# Tuning a minibinder against a fungal AA1-like domain

The target, an AA1-like domain-containing protein from the Hyaloscypha hepaticicola/Rhizoscyphus ericae species complex: MKFTTSLVAAATLLTTALGAPTGISARDAQQTWTITDFTISNNTDNLSSKFNFNIVDSANSSTPCYIANAYPTGTSIDARCAAPGDNGPTSNSTNPYSISWYYDSYSDQAIMEVFTYVQAAVFLYPRASTMLEGVTEDDVGPNTARWLPVG

The starting binder, 67 residues long: GKKMTYEHIINIAIKIVRDFLKKMPGSDKDQIKEYLKAILEALSEKNEDFDPEELLKEAEEELEEYA

A model of the two together, with the target as the first chain:
């Protein structure tokens, strides 16, 4: 691939390597998501925690994800992302992302699935207890999202 | 912390896929297999670098009892 044209650069940037050109557009191809600024903090009035992070897609579009009440140890979480500062999920949220979180106490690792109606990706956090104590983590990728069937 | 064992990786991957199937119950088996493989690759890369194809074979056998 040569890096000499704006049209090629746009297509190449989205795929960077020459391969199947028509099926690799940003909307139709697998995308890479990253997680930035992931912080878990405790709620003061119960045993739950707050999740706060950003989901960055292949187009560098950043979407905040806030989970107001989560139980990140010993249980799984299934939650829809809310806007930062909300006290909980709202019925009129336009955020397309949801998460699932699973903590393995034996290894102190957590797995977070991030998904939309059509794609999902998996992120691994290999010292989850430090995050539970408030240490901010990034996952700068690449975690390749998969197209999901619409059921 | 400790690294996940072979069995823990499989159990976690199956749980993630099982939770996904509750949300998307009409999912195609080939796409479920591809998703399961992606999870196992991520988990094996961060732990003991187990063979993802061996992990996938065992996980598929357990998952078929669910689906």
């Amino acid at each position: 691939m040569k890096f000499t044209t704006s049209l090629v650069a746009a297509a190449t940037l989205l795929t960077t390597a020459l391969g199947a050109p028509t099926g690799i557009s940003a909307r139709d191809a697998q995308q890479t998501w990253t997680i930035t600024d992931f912080t878990i903090s405790n709620n003061t009035d119960n045993l739950s925690s707050k999740f706060n992070f950003n989901i960055v897609d292949s187009a560098n579009s950043s979407t905040p994800c806030y989970i107001a009440n989560a139980y990140p140890t010993g249980t799984s979480i299934d939650a829809r992302c809310a806007a930062p500062g909300d006290n909980g999920p709202t019925s009129n949220s336009t955020n397309p992302y949801s998460i699932s979180w699973y903590y393995d106490s034996y290894s102190d690792q957590a797995i977070m699935e991030v998904f939309t109606y059509v794609q999902a990706a998996v992120f691994l956090y290999p010292r989850a207890s430090t995050m539970l104590e408030g240490v901010t983590e990034d996952d700068v990728g690449p975690n390749t999202a998969r197209w999901l069937p619409v059921g | 912390g400790k690294k996940m064992t072979y069995e823990h990786i499989i159990n976690i991957a199956i749980k993630i896929v099982r939770d996904f199937l509750k949300k998307m119950p009409g999912s195609d088996k080939d796409q479920i297999k591809e998703y399961l493989k992606a999870i196992l690759e991520a988990l094996s890369e961060k732990n003991e670098d187990f063979d993802p194809e061996e992990l996938l074979k065992e996980a598929e056998e357990e998952l078929e009892e669910y689906a």

The site was a face of the target's strands, carrying Tyr102, Ile111, Glu113, Phe115, Val122 and Leu124. The target's Tyr106 loop bordered one side, while its Tyr117 loop and C-terminal tail, Leu148 to Gly151, bordered the other. The binder laid two helices across this face.

Every structure and every change in binding here was computed, and none was measured. Each design was made from the best one so far, which we will call the parent sequence, and compared with it.

## The connecting loop and the helix faces

We began with Gly1Thr, Met24Tyr and Glu34Gln. Met24, in the loop between the binder's helices, rested on the target's Val150, while Gly1 and Glu34 only grazed the target. The design ranked about the same, so the parent sequence stayed. Tyr24 lay against the target's Tyr117 instead, perhaps an even trade of nonpolar contacts, and neither Thr1 nor Gln34 took hold.

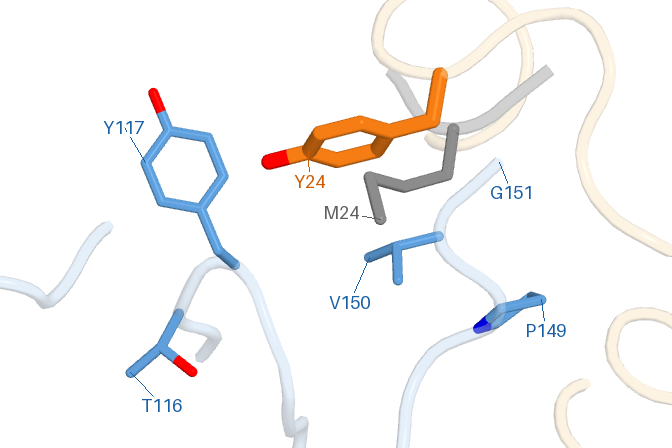
Met24Tyr near the target's Tyr117 and Val150, with the old side chain gray, the new one orange and the target's residues blue. Dashes in these pictures mark polar contacts in a single prediction; a bond that most other predictions lack is treated as absent in the text.

Met24Arg then changed the same Val150 contact on its own. Predicted binding was essentially unchanged, and the mutation was not kept. Arg24 hydrogen-bonded to the backbone of the target's Tyr117 and Pro149, but the binder shifted, gaining contacts and losing others in what may have been a balanced exchange.

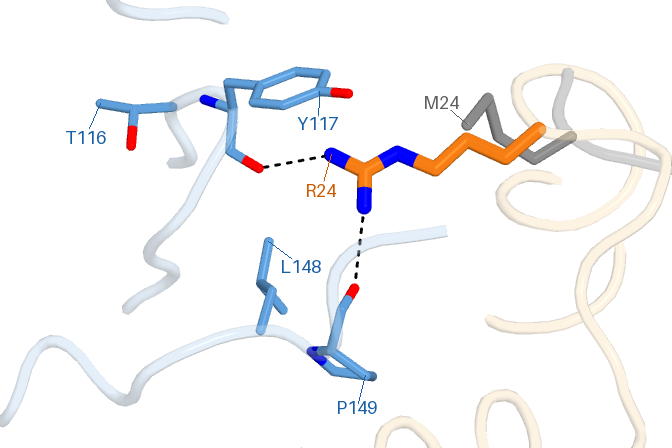
Met24Arg near the target's Tyr117 and Pro149, with the old binder laid onto the new pose.

On the second helix, Leu43Phe replaced a side chain that sat on the target's Ile111 and Leu124. The modelled interaction held level, and Leu43 stayed. The ring touched the same residues, so the extra bulk apparently bought nothing.

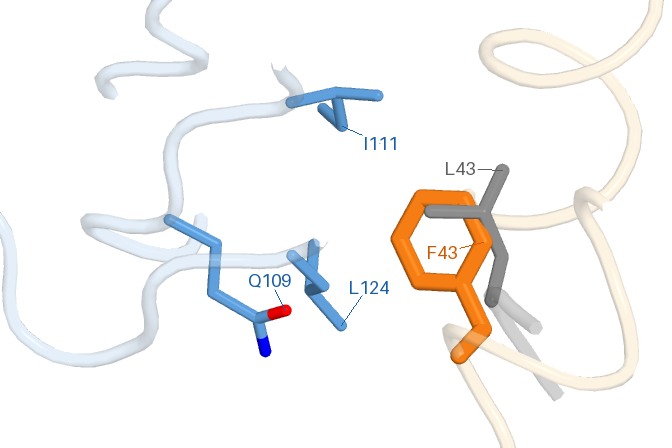
Leu43Phe beside the target's Ile111 and Leu124.

Next came Met4Arg, Ile16Leu and Lys46Glu. Met4 had lain against the target's Ser107 and Gln109, Ile16 against its Ile111, and Lys46 against its Leu124. This design ranked worse and was set aside. The binder could not be placed with confidence, so there were no reliable contacts to explain the loss or pin it on one mutation.

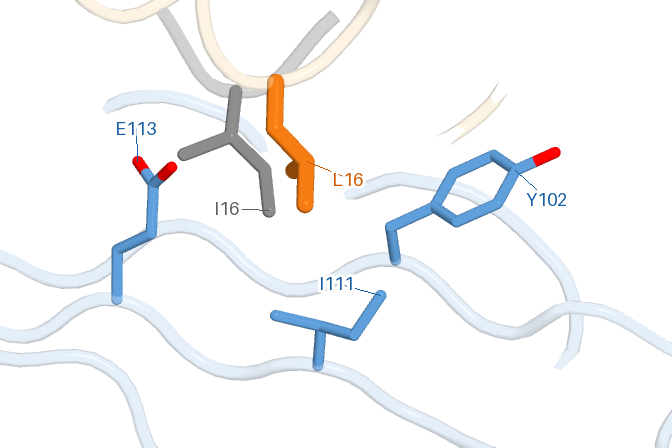
Ile16Leu with the target's Tyr102, Ile111 and Glu113.

## The outer loops and the central strands

Lys3Ser and Asp49Gly both fell in binder loops. Lys3 brushed the target's Tyr106 and Ser107, and Asp49 had no lasting partner. Predicted affinity was higher, and this became the parent sequence. Neither new residue added a contact, but the binder moved, its second helix reaching the target's Val140 and Pro142 as contacts with the tail fell away. The contacts did not reveal why these mutations helped.

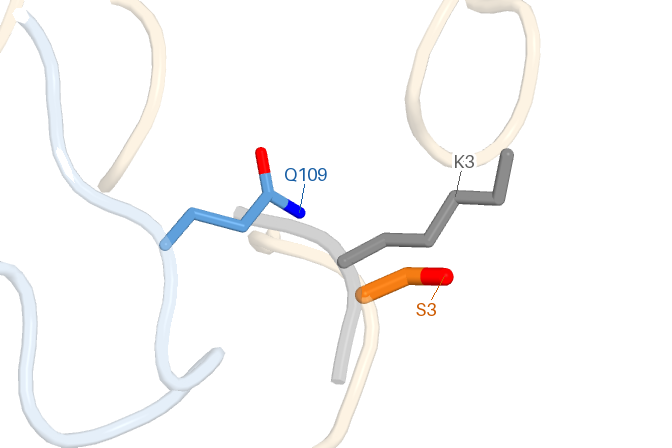
Lys3Ser near the target's Gln109.

In that pose, the binder's Met24 lay against the target's Tyr117, Val118 and Gln119, and the following design tried Met24His. The modelled interaction got weaker, so methionine remained. The binder shifted again and His24 found no steady partner, suggesting that useful packing had been given up without a replacement.

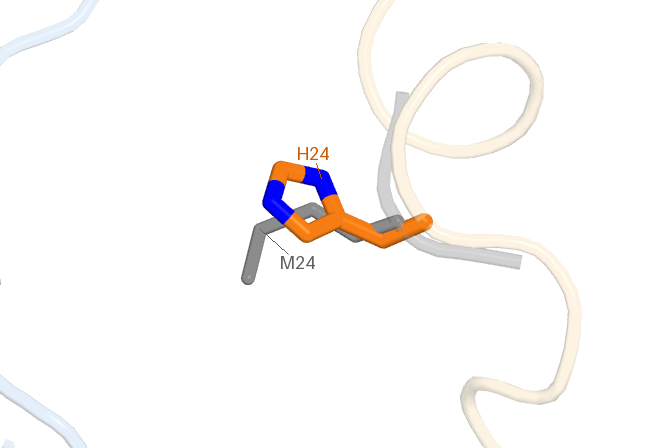
Met24His, with the old binder laid onto the new pose and no target residue close enough to draw.

His8Gln, Ile16Leu and Ala42Val involved both helices. His8 had leaned on the target's Tyr106, Ile16 on its Tyr102, Ile111 and Glu113, and Ala42 on its Val140. Predicted binding was far stronger, and all three were carried forward. Gln8 still touched Tyr106 and added a hydrogen bond to the target's Asp104, while Leu16 stayed on Ile111 and Glu113. In a shifted pose, Val42 settled on the target's Val122 and Leu124. A new polar bond and better hydrophobic cover of the strands could both have contributed, though no mutation was tested alone.

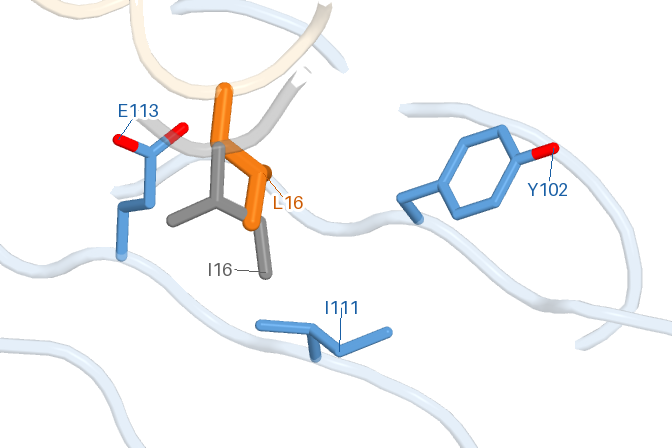
Ile16Leu among the target's Tyr102, Ile111 and Glu113.

Then we came to Asp19Asn, Ala38Leu and Glu48Pro. The binder's Asp19 sat close to the target's Glu113, negative beside negative. Ala38 hardly reached the target's Arg146, and Glu48 made no stable contact. The combination was computed to be favorable and became the parent sequence. Asn19 hydrogen-bonded to the target's Ser100 and Glu113, Leu38 reached its Val122 and Arg146, and Pro48 stayed clear. Swapping an acid for an amide plausibly turned repulsion into attraction, although the added packing may have shared the credit.

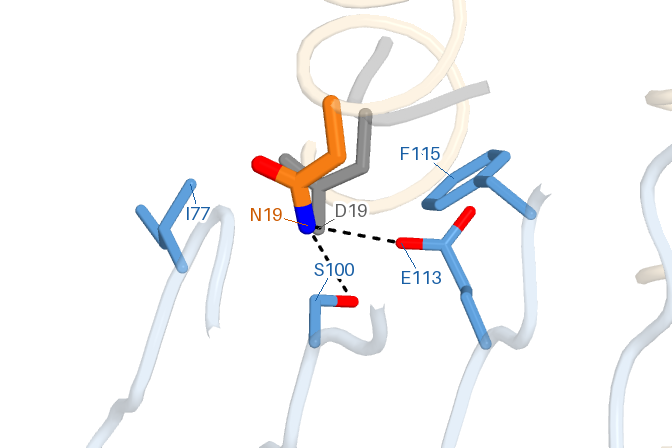
Asp19Asn near the target's Ser100, Glu113 and Phe115.

## Around the target's tail and Phe115

Gln31Met and Glu41Gln altered polar contacts on the second helix. Gln31 hydrogen-bonded to the backbone of the target's Pro149 and touched its Val150, and Glu41 formed a salt bridge with its Arg146. Predicted affinity hardly moved, and neither mutation was adopted. Met31 lay on the target's Leu148 and Pro149, while Gln41 just brushed its Pro142. Perhaps the packing made up for the lost bonds, or those bonds were worth little.

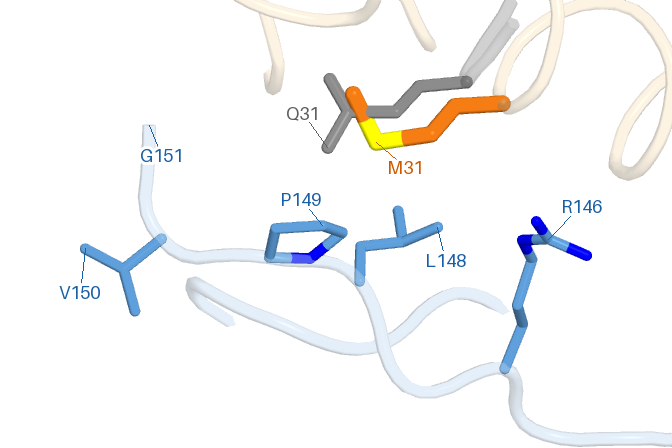
Gln31Met beside the target's Leu148, Pro149 and Val150.

Phe20Met was paired with Ser27Tyr. The binder's Phe20 nestled among the target's Phe115, Ala120 and Val150, whereas Ser27 only skimmed Val150. Predicted binding was weaker, and the parent sequence stood. Tyr27 did reach Val150, but Met20 held only Phe115. A flexible chain probably filled this hydrophobic patch less well than a broad ring.

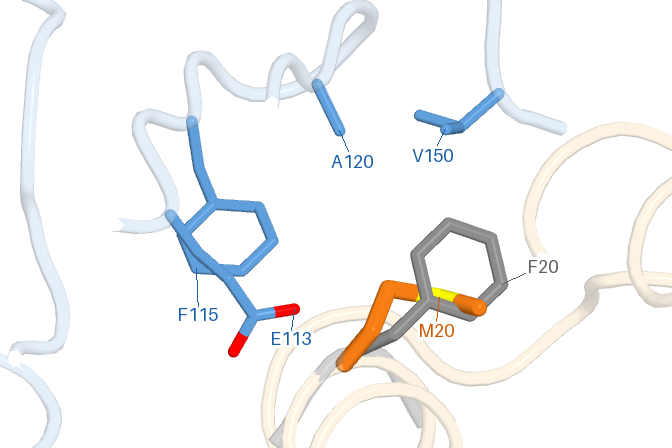
Phe20Met with the target's Phe115, Ala120 and Val150.

Another pair was Met24Phe and Tyr35Val. Met24 by now touched the target's Val118, Gln119 and Val150. Tyr35 hydrogen-bonded to the target's Glu113 and covered its Ala120 and Val122. The design ranked far worse and was dropped. Phe24 found the target's Phe115, Thr116 and Tyr117, but Val35 reached only its Leu148. The pose shifted, and the binder's Leu16 and Asn19 also lost Glu113. Valine has neither tyrosine's reach nor its hydroxyl, making it the likelier cause, though Phe24 could not be cleared.

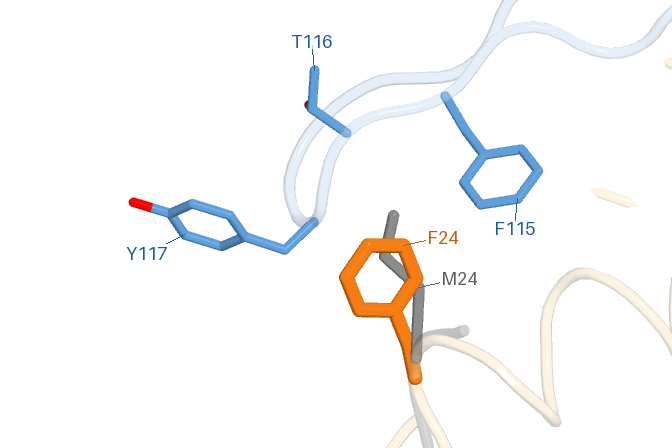
Met24Phe near the target's Phe115, Thr116 and Tyr117, with the old binder laid onto the new pose.

Met24His was then tried in this parent sequence, where the methionine still met the target's Val118, Gln119 and Val150. The modelled interaction got stronger, and the mutation was kept. His24 hydrogen-bonded to the backbone of the target's Thr116 and lay against its Tyr117 and Val150, although the binder's Asn19 lost its bond to the target's Ser100. The same mutation had ranked worse earlier. Presumably the intervening changes had placed the loop where histidine could both pack and bond.

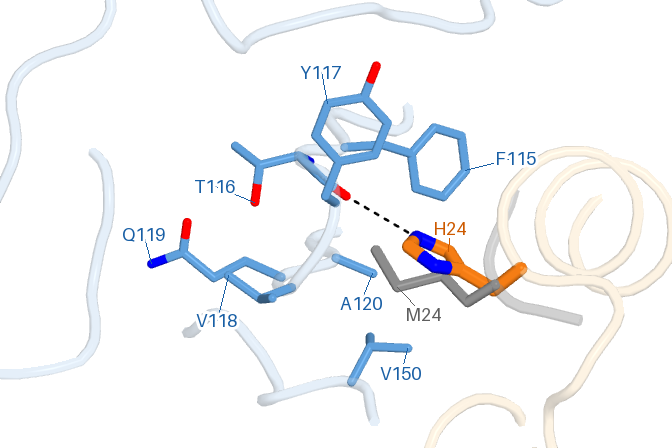
Met24His among the target's Thr116, Tyr117, Val118, Gln119 and Val150.

## The binder's loops and the middle of each helix

His24Val, Val42Met and Asn47Thr came together. His24 held the contacts just described, Val42 sat on the target's Val122 and Leu124, and Asn47 hydrogen-bonded to its Gln109. Predicted affinity was much lower, so none was retained. Val24 kept only the target's Val150, and Thr47 had no steady partner. Met42 added the target's Phe123, but that apparently could not offset hydrogen bonds lost on both sides of the site.

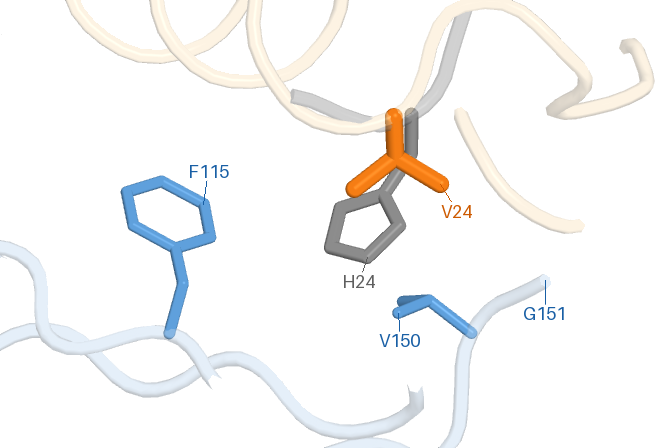
His24Val near the target's Phe115 and Val150, with the old binder laid onto the new pose.

At the binder's N-terminus came Lys2His, Ser3Pro and Met4Arg. Lys2 rested on the target's Tyr106, Ser3 grazed that loop, and Met4 lay against the target's Asp104 and Gln109. The set was computed to be strongly unfavorable and was discarded. His2 kept Tyr106, but Pro3 and Arg4 made no lasting contact, and the binder's Asn47 lost its bond to Gln109. Losing methionine's packing, or constraining the backbone with proline, may have loosened this end.

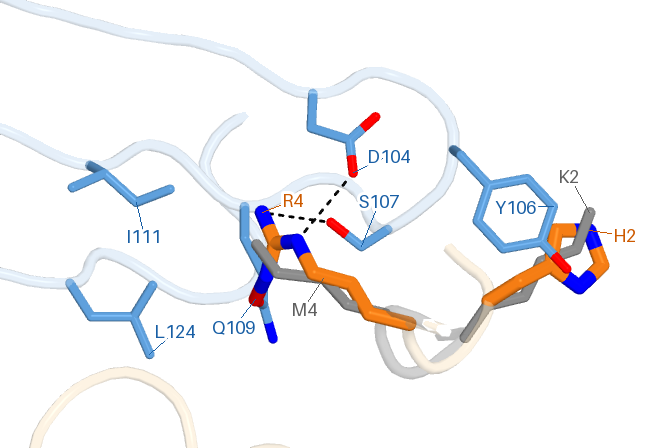
Met4Arg and Lys2His near the target's Asp104, Tyr106 and Gln109.

His24Phe was combined with Leu38Pro. His24 was bonded to the target's Thr116 backbone, while Leu38 by now only lightly touched the region around its Val122 and Arg146. Predicted binding was far weaker, leaving the parent sequence in place. Phe24, unable to hydrogen-bond through its ring, kept only the target's Val150. Pro38 touched Arg146, but proline tends to distort a helix, and the binder's Gln31 lost contacts with the target's tail. Either mutation could have been responsible.

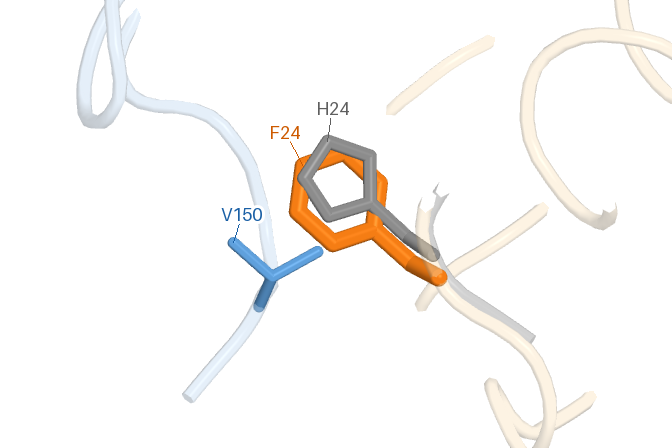
His24Phe beside the target's Val150, with the old binder laid onto the new pose.

Leu16Trp changed a single residue, one that sat on the target's Ile111 and Glu113. It ranked far worse, and leucine stayed. Trp16 reached the target's Ser100, Trp101, Tyr102 and Glu113, but the binder shifted. Its Asn19 lost the bond to Glu113, and its Phe20 left the target's Phe115 and Ala120. The large ring seemed to have pushed its neighbors off their partners.

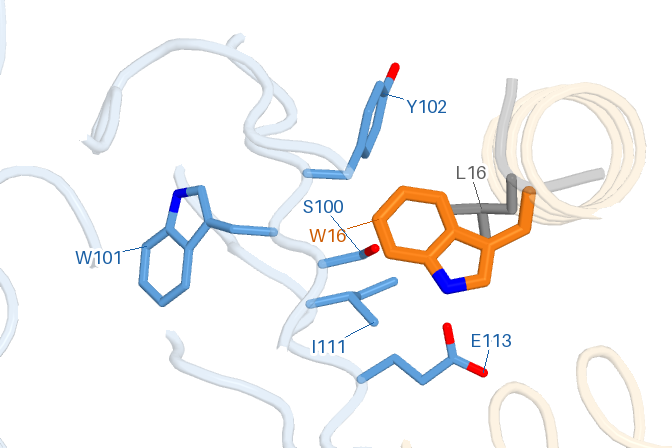
Leu16Trp with the target's Ser100, Trp101, Tyr102, Ile111 and Glu113.

## The whole interface

The best design overall: GKSMTYEQIINIAIKLVRNFLKKHPGSDKDQIKEYLKLILEVLSEKNPGFDPEELLKEAEEELEEYA

It carried Lys3Ser, His8Gln, Ile16Leu, Asp19Asn, Met24His, Ala38Leu, Ala42Val, Glu48Pro and Asp49Gly. It ranked far better than the start, and its interface was predicted with confidence.

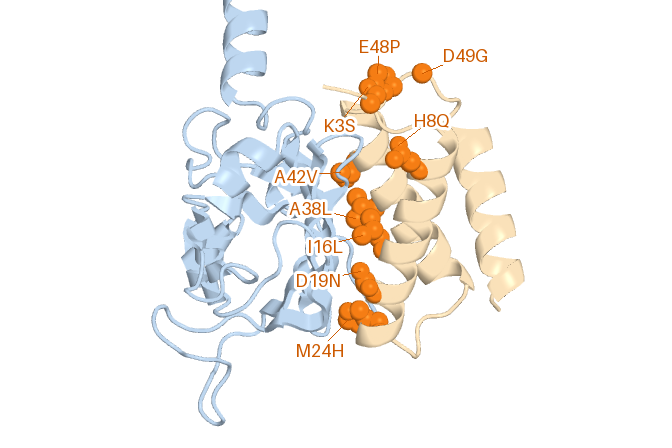
The final complex, with the target pale blue, the binder pale orange and the side chains that differ from the start as orange spheres.

So what did this target want? The predictions favored hydrophobic side chains sized to fit its strands: the binder's Leu16 and Leu43 on the target's Ile111, Val42 on its Val122 and Leu124, and an aromatic Phe20 against its Phe115, Ala120 and Val150. They also favored neutral hydrogen-bond donors facing the target's Glu113, supplied by the binder's Asn19 and Tyr35.

At the edges, the preferred design had the binder's Met4, Gln8 and Asn47 near the target's Asp104, Tyr106 and Gln109. Opposite them, the binder's His24 bonded to the target's Thr116 backbone, a benefit seen only in the later parent sequence.

The predictions argued most directly against tryptophan at binder position 16. Less certainly, since these came with other mutations, they disfavored an acid at 19, smaller side chains at 20 and 35, arginine at 4, and proline at 3 or 38.